The target is the 30S ribosomal protein S5 alanine N-acetyltransferase from Alphaproteobacteria, or possibly one domain of it. The binding site is one face of a helix, together with nearby strands and loops.

Target sequence: MSMREVLETITGRRPQLQLTSSNIILRIPEAADFLEYVRVRRANAERLRPVEPSWARDALSRSGFRRRLRHAQDLHQRQQGMALFMFLKDTNKLVGGVTLSWLDEGRPGTAMVGYWLDGVHEGQGLMKEGLVEVCRHAHVHCKIRRIEAACLPENMRSVHLLEACGFQREGLARQYLNINGAHRDHLLFARVQADPLTSE

The binder is a nanobody that starts as: EVQLVESGGGVVQPGGSLRLSCAASGFTLSKYAMYWYRQAAGIERELIASIGRSGNIIYVDSVKGRFTISRDNSENTMYLQMNSLRAEDTGLYYCATLVDLRGRDRDVWGQGTLVTVSS

Folding the sequences together gives this model.
């Protein structure tokens, strides 16, 4: 039993989650991330709002960020998912986020993934790397058999990313989510544990 | 150089048919999801149909049952068969994709082919 495991047993607290790959680190958000999070989200608002669920009025305030921190910590401590920020290894700059939520009721071993990327880092393979690492961790260490994703049909970047990460299209979900004030159709994707983590 | 070239647009009467082609060069079309968009005057481009890497197809409601997307991998070409055309189908039709070039993703759009459905 490692020292980390001993401390976890004594305190009853799960250690914080950090995933590391070639170019990025994914970890649970911390209070110190606030200013960089707001800067990156504000700089990307025009690109992200049309493809994300409606933002809360206070999403970029300190109180909005504290809610995001509590949610991420709750998911981790309750083993109900992981909400991670993604950082460049060499500069420690925030470049995006990946959230994986367990769909426990009625579908044990199934999770839904969402993600966002700073637009200045698009097309460089960073989110593919991050999404592959999160999916690997979920399949190997979290007993997740199936991971689902959804994106707007016109979102070519998300379709390309999901297929590159081994997700397969399964259908069109009509009026699936409220996006920027309107319920929008989404393409549904999934991958299972047996699938390759990348599609060549 | 990667390229998409549309063809097959023209003038037709309501109820008529057209078949659009989208020829790809510089990349293998079947490795990527492919898209048909249209743009009416004064309106943003709108997705009308797409075919995924695995062959799964979607259509928007306004064209479902009237349009058929397909691809011929031996000709490296995607098609849009448009039947029962209506005046509101008038516009520029584009094919599009996103390809991986030298480790970076790049949008690829054709020049558009004009479809006019005259009343």
């Amino acid at each position: 039993m490692s020292m980390r495991e001993v401390l976890e047993t004594i305190t009853g607290r799960r250690p914080q989650l950090q995933l590391t790959s070639s170019n990025i680190i994914l970890r649970i958000p911390e209070a110190a991330d606030f200013l960089e999070y707001v800067r990156v989200r504000r700089a990307n608002a025009e690109r992200l709002r049309p493809v994300e669920p409606s933002w809360a009025r206070d999403a970029l305030s300190r109180s909005g960020f504290r809610r995001r921190l509590r949610h991420a910590q709750d998911l981790h401590q309750r083993q109900q998912g992981m909400a991670l920020f993604m950082f460049l290894k060499d500069t420690n700059k925030l470049v995006g986020g990946v959230t994986l939520s367990w769909l426990d009721e009625g579908r044990p071993g199934t999770a839904m993934v969402g993600y966002w990327l700073d637009g200045v880092h698009e097309g460089q393979g960073l989110m593919k790397e991050g999404l592959v690492e999160v999916c690997r961790h979920a399949h190997v260490h979290c007993k997740i058999r199936r991971i689902e994703a959804a994106c707007l049909p016109e979102n070519m970047r998300s379709v390309h990313l999901l297929e590159a990460c081994g997700f397969q299209r399964e259908g069109l979900a009509r009026q699936y989510l409220n996006i920027n004030g309107a319920h929008r159709d989404h393409l549904l994707f999934a991958r299972v544990q047996a699938d390759p983590l990348t599609s060549e | 150089e990667v390229q998409l070239v549309e063809s097959g647009g023209g003038v037709v009467q309501p109820g008529g048919s057209l078949r659009l082609s989208c020829a790809a060069s510089g990349f293998t079309l079947s490795k990527y999801a492919m898209y048909w968009y249209r743009q009416a005057a004064g309106i943003e481009r709108e997705l009308i149909a797409s075919i995924g890497r695995s062959g799964n197809i979607i259509y928007v409601d306004s064209v479902k049952g009237r349009f058929t997307i397909s691809r011929d991998n031996s000709e490296n070409t995607m098609y849009l068969q448009m039947n029962s055309l209506r005046a509101e189908d008038t516009g520029l039709y584009y094919c599009a994709t996103l390809v991986d070039l030298r480790g970076r993703d790049r949008d690829v759009w054709g020049q558009g082919t004009l479809v006019t459905v005259s009343s």

Numbering runs sequentially along each chain, without an antibody scheme. Every structure and every change in binding described here is computed, and none has been measured.

The target's helix presents M156, R157, V159, H160 and E163, its strands R169, L172, L187 and F189, and its loops G123 to G125, P153, E154 and S199. At the start, the binder's CDR1 and CDR3 loops meet the helix, CDR2 reaches the strands, and framework residues Y37, L47 and W109 cover the stretch from P153 to M156. Each mutant is made from the best binder so far, the incumbent, and judged against it.

G52Y/N56H/D107I is predicted to help binding. In CDR2, Y52 replaces a glycine that only grazed the target, lying against the target's V159 and L187 and hydrogen-bonding to the P153 backbone. H56 bonds to the side chain of target R169, where asparagine bonded to its backbone. In CDR3, I107 gives up a salt bridge to target R157 and rests on M156, while the binder's D100 gains a hydrogen bond to target H160. Covering more nonpolar surface may explain the gain, though no single mutation can be credited. This mutant becomes the incumbent.

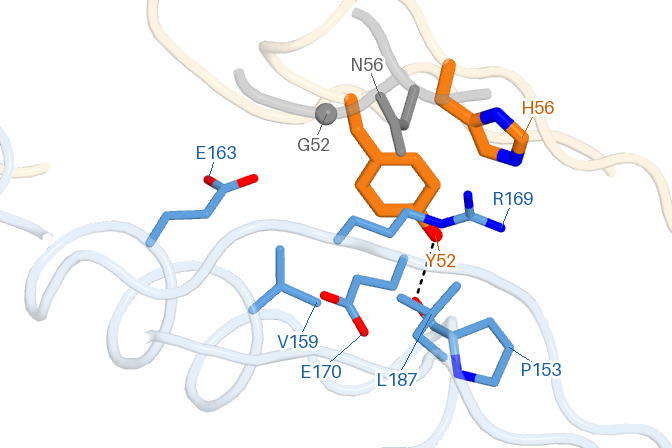
G52Y/N56H near target P153, V159, R169 and L187, with old side chains gray, new ones orange and target residues blue. Each close-up shows one of several predicted models, with close polar atoms joined by dashes; the text counts only contacts that most of the models share.

The Y52I/D100H mutant looks like a worse binder in the model. I52 leans on target R169 instead of making the tyrosine's contacts, H100 loses hold of target H160, and the binder's D105 loses a salt bridge to target R157. The polar losses in CDR3 are a plausible cause, and the incumbent stays.

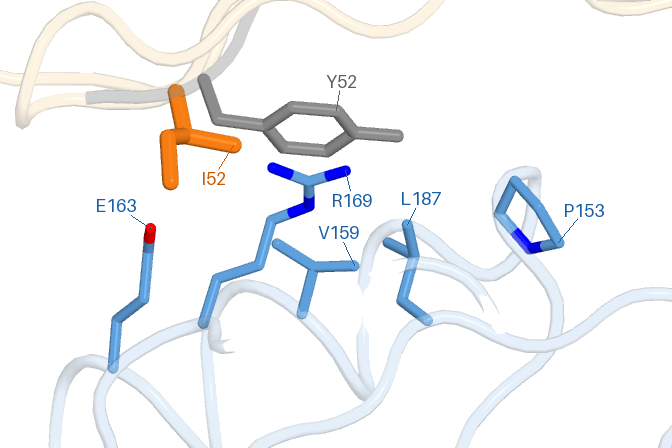
Y52I beside target P153, V159, R169 and L187.

Against the target, H56Q/R104Y is predicted to perform worse than the incumbent. Q56 keeps the histidine's contacts with target R169, and Y104 in CDR3 settles against target Q124. Neither explains the decline, but the hydrogen bond from binder D100 to target H160 disappears, which may matter more.

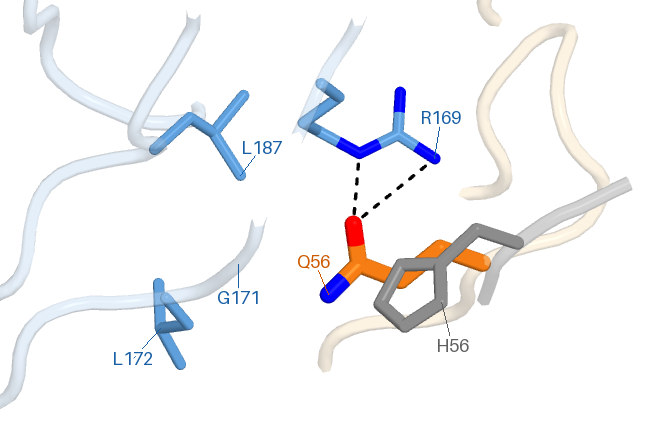
H56Q with target R169, L172 and L187.

Once R104K/D105V is made, the binder is expected to grip far more loosely, and it can no longer be placed reliably on the target. R104 hardly reached the surface, whereas D105 paired with target R157, lay against H160 and bonded backbone to backbone with G123. Valine cannot form a salt bridge, so D105V is the likelier culprit.

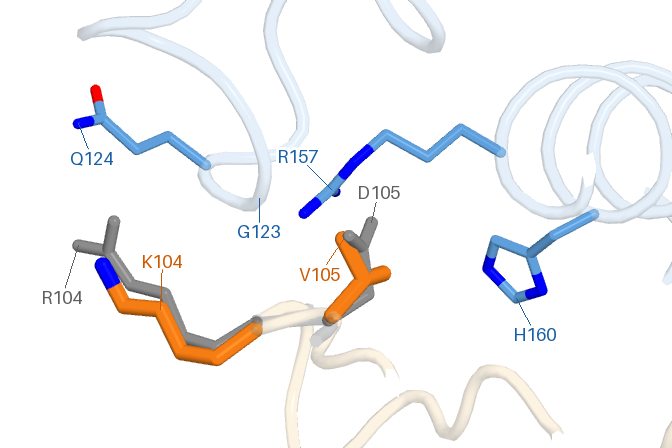
R104K/D105V with target G123, Q124, R157 and H160.

With I58F/G103H, predicted affinity holds steady and the incumbent is kept. In CDR2, F58 touches target P153 and L172 where isoleucine touched R169 and L187, while H103 in CDR3 stays on the fringe. The binder's R53 gains a hydrogen bond to target S199 and its H56 loses one to R169, so the trades may simply cancel.

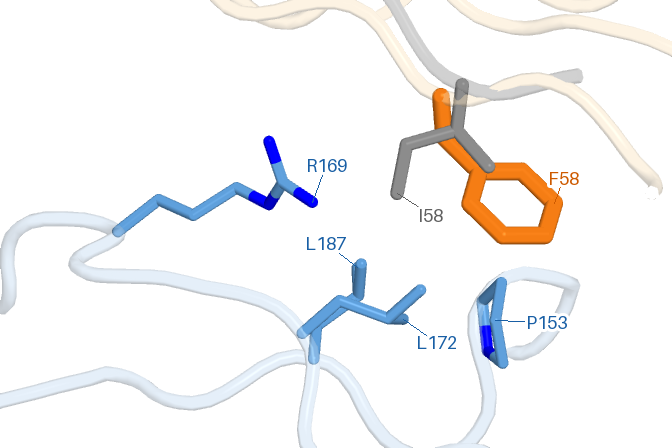
I58F among target P153, R169, L172 and L187.

If the binder acquires Y52W/L98W/D105Q, the modelled complex is far less stable and has no dependable arrangement. L98 in CDR3 already sat against target M156, R157 and H160, so tryptophan may not fit there. The mutant also removes the hydroxyl of Y52 and the charge of D105, and these effects cannot be separated.

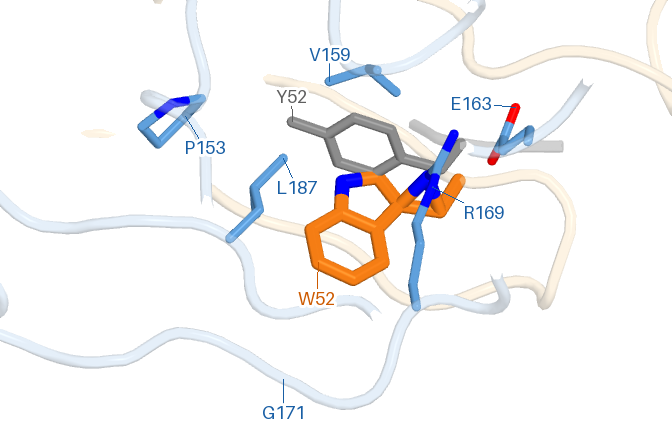
Y52W with target P153, V159, R169 and L187.

G103S/R106W hurts computed binding and is set aside. Both CDR3 positions are peripheral: S103 only skims target G123 and Q124, and W106 finds no lasting partner. The binder's D100 nonetheless lets go of target H160, which suggests that residues with little contact can still influence how the loop sits.

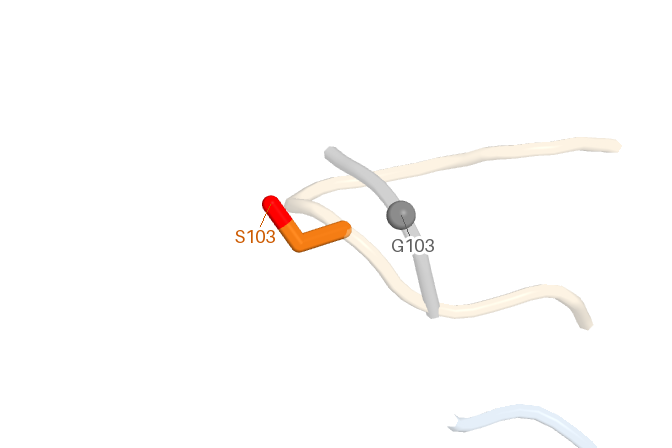
G103S, with no target residue near enough to draw.

The Y35A/R53L/T97S mutant looks like a far worse binder in the prediction, which yields no trustworthy complex. In the incumbent, Y35 of CDR1 rests on target M156, R53 of CDR2 lies along E163, and T97 only brushes M156. Stripping an aromatic ring from beside the methionine could be costly, as could putting leucine next to an acid.

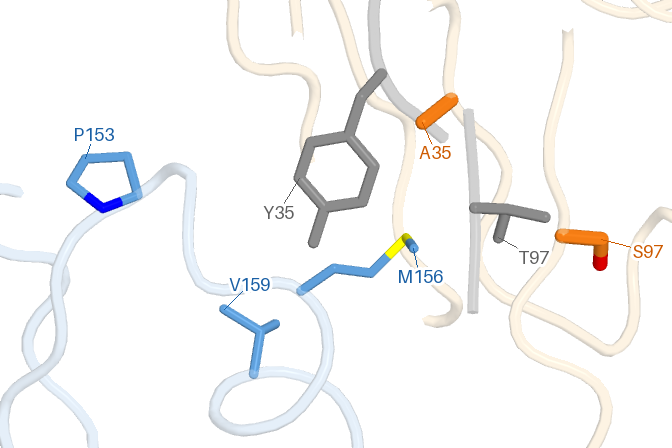
Y35A/T97S near target P153, M156 and V159.

Against the target, Y52L/I58L is predicted to outperform the incumbent, and it takes over. L52 leaves the tyrosine's contacts behind and lies against target R169, while position 58 shifts from target R169 and L187 to P153 and L172. The gain comes even though positions 52 and 56 lose their hydrogen bonds. The leucines may share this surface better as a pair, since the long stem of an arginine offers nonpolar contact too.

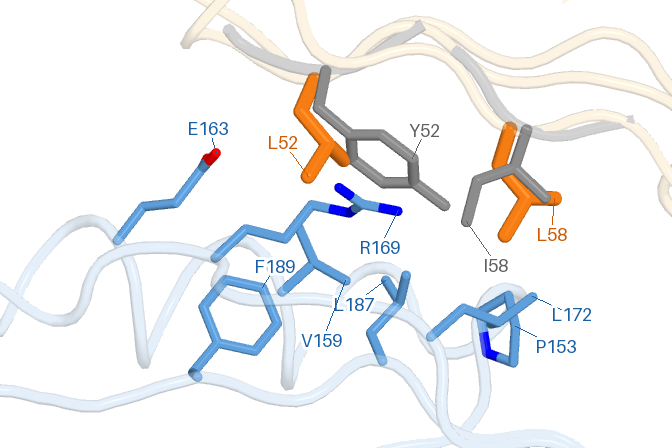
Y52L/I58L among target P153, V159, R169, L172 and L187.

Once R53Y/D105E is made, the modelled grip is looser than the new incumbent's. Y53 keeps a backbone hydrogen bond to target E163 but drops the arginine's bonds to S199 and the E200 backbone. E105 preserves the salt bridge to target R157 and adds a bond to H160, while binder D100 loses its own. The longer acid may be competing with D100 for the histidine.

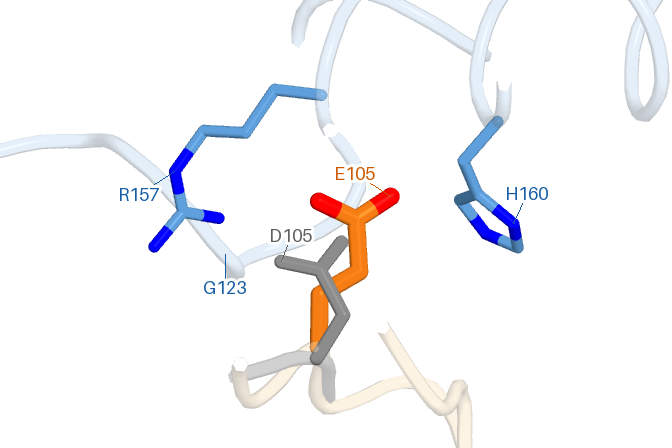
D105E with target G123, R157 and H160.

With L52G/R53K, predicted affinity falls sharply. G52 has no side chain to lay against target R169, and K53 scarcely reaches E163 and S199, to which arginine was bonded. The bond from binder D100 to target H160 goes as well. Lysine keeps the charge but seems to lack the reach and hydrogen-bonding geometry of arginine.

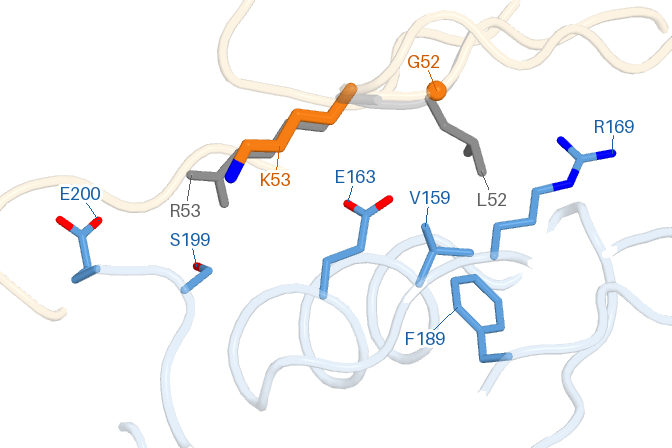
L52G/R53K with target E163, R169, S199 and E200.

If the binder acquires H56Y/L98A, the complex is predicted to be more stable, making this the new incumbent. Y56 lies against target R169 as histidine did, and A98 keeps touching M156 and H160 while releasing R157. Binder Y32 now meets target H160 and binder I107 meets R157, although D105 parts from target G123. A larger ring may suit the arginine, and a smaller residue at 98 may let its neighbours close in on the helix.

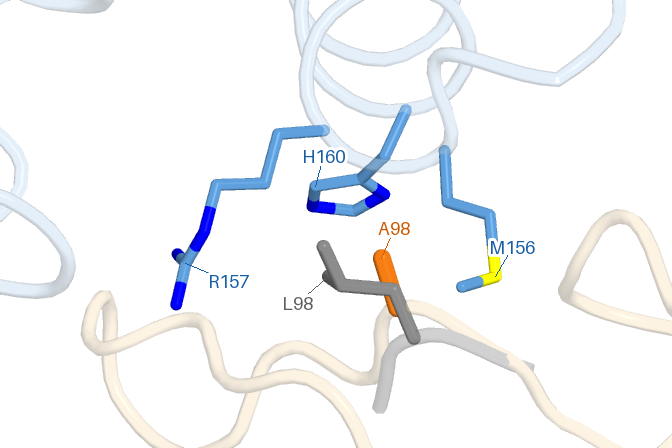
L98A facing target M156, R157 and H160.

A96R/D100T is computed to hurt binding badly, leaving no credible placement of the binder. A96, at the base of CDR3, sat against target M156, where a long charged side chain is probably hard to accommodate. Threonine also removes the carboxylate with which D100 engaged target H160. Either mutation could be responsible.

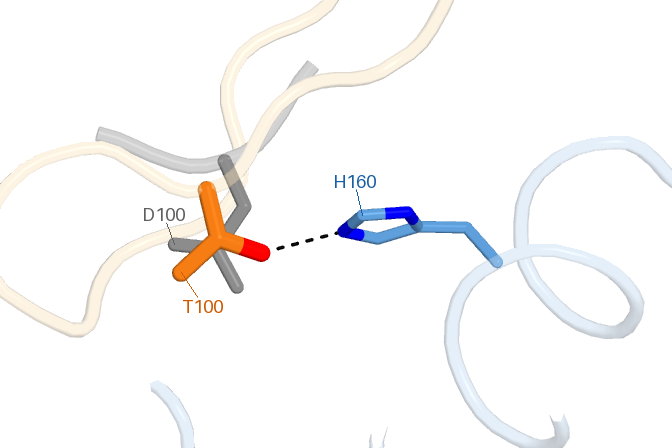
D100T beside target H160.

The Y35D/R53K mutant looks like a much poorer binder in the model, and its position on the target is uncertain. Y35D puts a charge where a ring covered target M156, and R53K replaces the arginine that bonded to S199. The result fits a need for nonpolar bulk at 35, but here, as with Y35A, position 53 changes too.

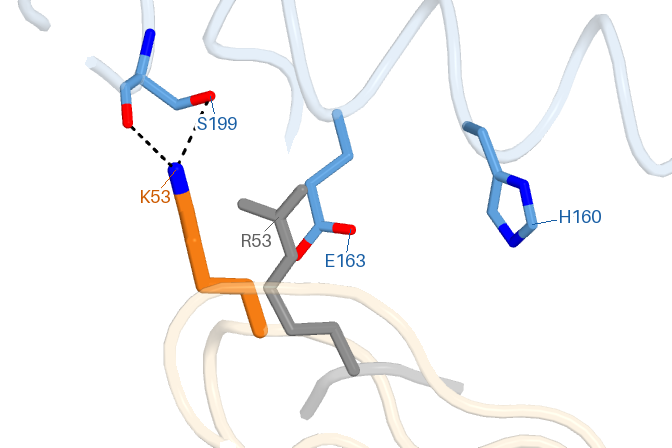
R53K with target H160, E163 and S199.

Against the target, Y56A/L58M/R106Y is expected to do worse than the incumbent. A56 only grazes target R169, M58 loses L172 and most of its contact with P153, and Y106 remains marginal. New contacts elsewhere, including a salt bridge from binder D100 to target K128, apparently fail to make up for the thinner CDR2 packing.

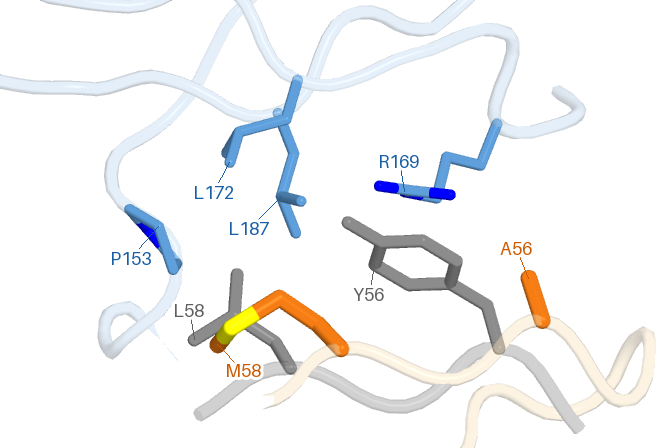
Y56A/L58M near target P153, R169, L172 and L187.

Once Y35F/G103F/I107V is made, the predicted grip loosens. F35 keeps target M156 and adds V159, F103 stays at the edge, and binder L52 gains contacts. However, V107 no longer reaches target M156, and binder A98 comes away from H160. Those losses or the missing tyrosine hydroxyl may be to blame, but the contacts do not settle it.

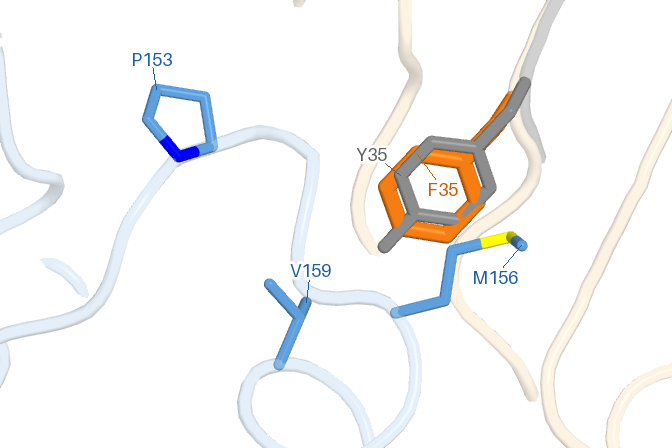
Y35F with target P153, M156 and V159.

With R53Y/A96V/D105Y, computed affinity drops steeply and no convincing complex emerges. The mutant replaces the arginine bonded to target S199, enlarges the alanine against M156, and removes the acid paired with R157. Crowding and lost polar interactions are both reasonable explanations.

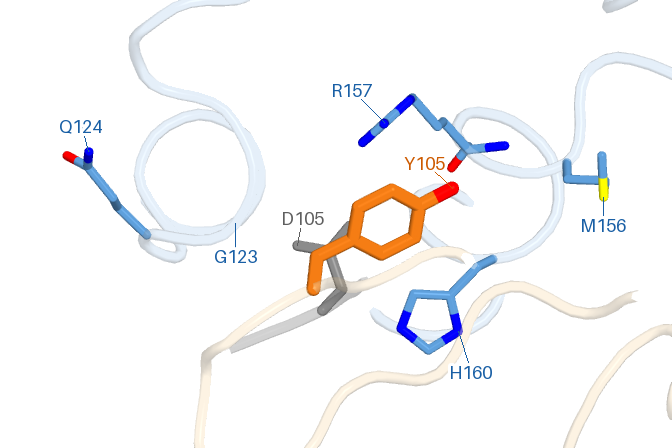
D105Y with target G123, M156, R157 and H160.

If the binder acquires L52Y/A98N, the modelled complex is about as stable as before, so the incumbent remains. Y52 exchanges contact with target R169 for V159, L187 and a hydrogen bond to the P153 backbone. N98 adds target R157 to the alanine's contacts and binder D105 regains its bond to G123, while binder Y32 leaves H160. This seems to be another, comparable way to cover the site.

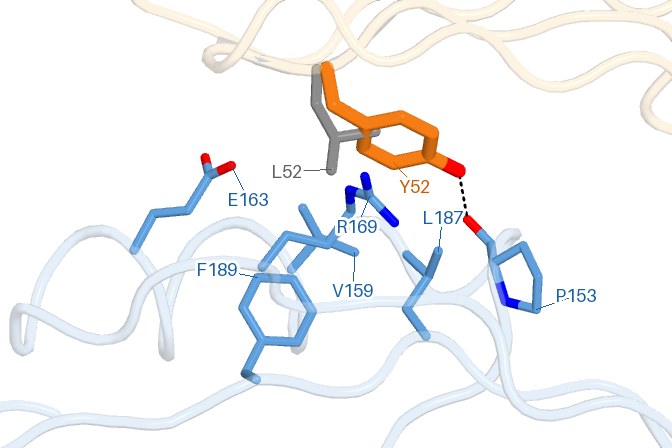
L52Y among target P153, V159, R169 and L187.

The best design overall is therefore the one reached with H56Y/L98A. It carries G52L/N56Y/I58L/L98A/D107I relative to the start and is predicted to bind far better, with a confidently modelled interface.

Final sequence: EVQLVESGGGVVQPGGSLRLSCAASGFTLSKYAMYWYRQAAGIERELIASILRSGYILYVDSVKGRFTISRDNSENTMYLQMNSLRAEDTGLYYCATAVDLRGRDRIVWGQGTLVTVSS

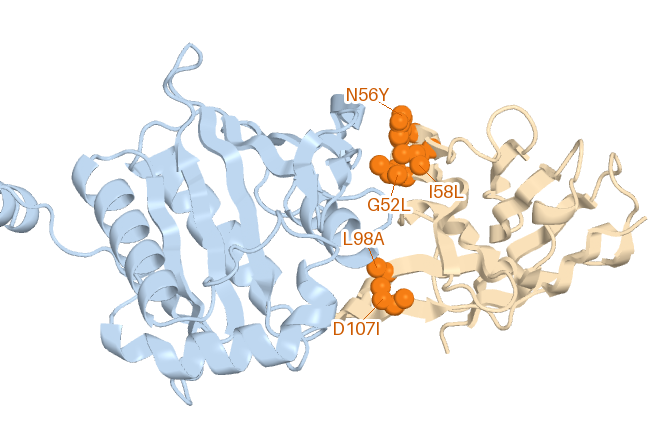
The whole final complex, with the target pale blue, the binder pale orange and side chains that differ from the start as orange spheres.

The predictions favor a binder that surrounds target M156 with aromatic and nonpolar side chains, here Y35, Y37, A96, A98, I107 and W109. Beside that patch they favor aspartates at binder positions 100 and 105, facing target H160 and R157 respectively. The D100 hydrogen bond deserves particular attention, because it vanishes in several poorer mutants that leave D100 itself untouched. In CDR2 they favor leucine or tyrosine at 52, arginine at 53 reaching target S199, a ring at 56 against target R169, and leucine at 58 against target P153 and L172.

They disfavor mutants that shrink or charge position 35, enlarge 96, put tryptophan at 52 and 98, strip the side chain from 52 or 56, or replace R53, D100 or D105. Adding aromatic rings at the peripheral positions 103, 104 and 106 brings no predicted gain. Because every mutant combines mutations, each of these preferences is an inference from the pattern as a whole.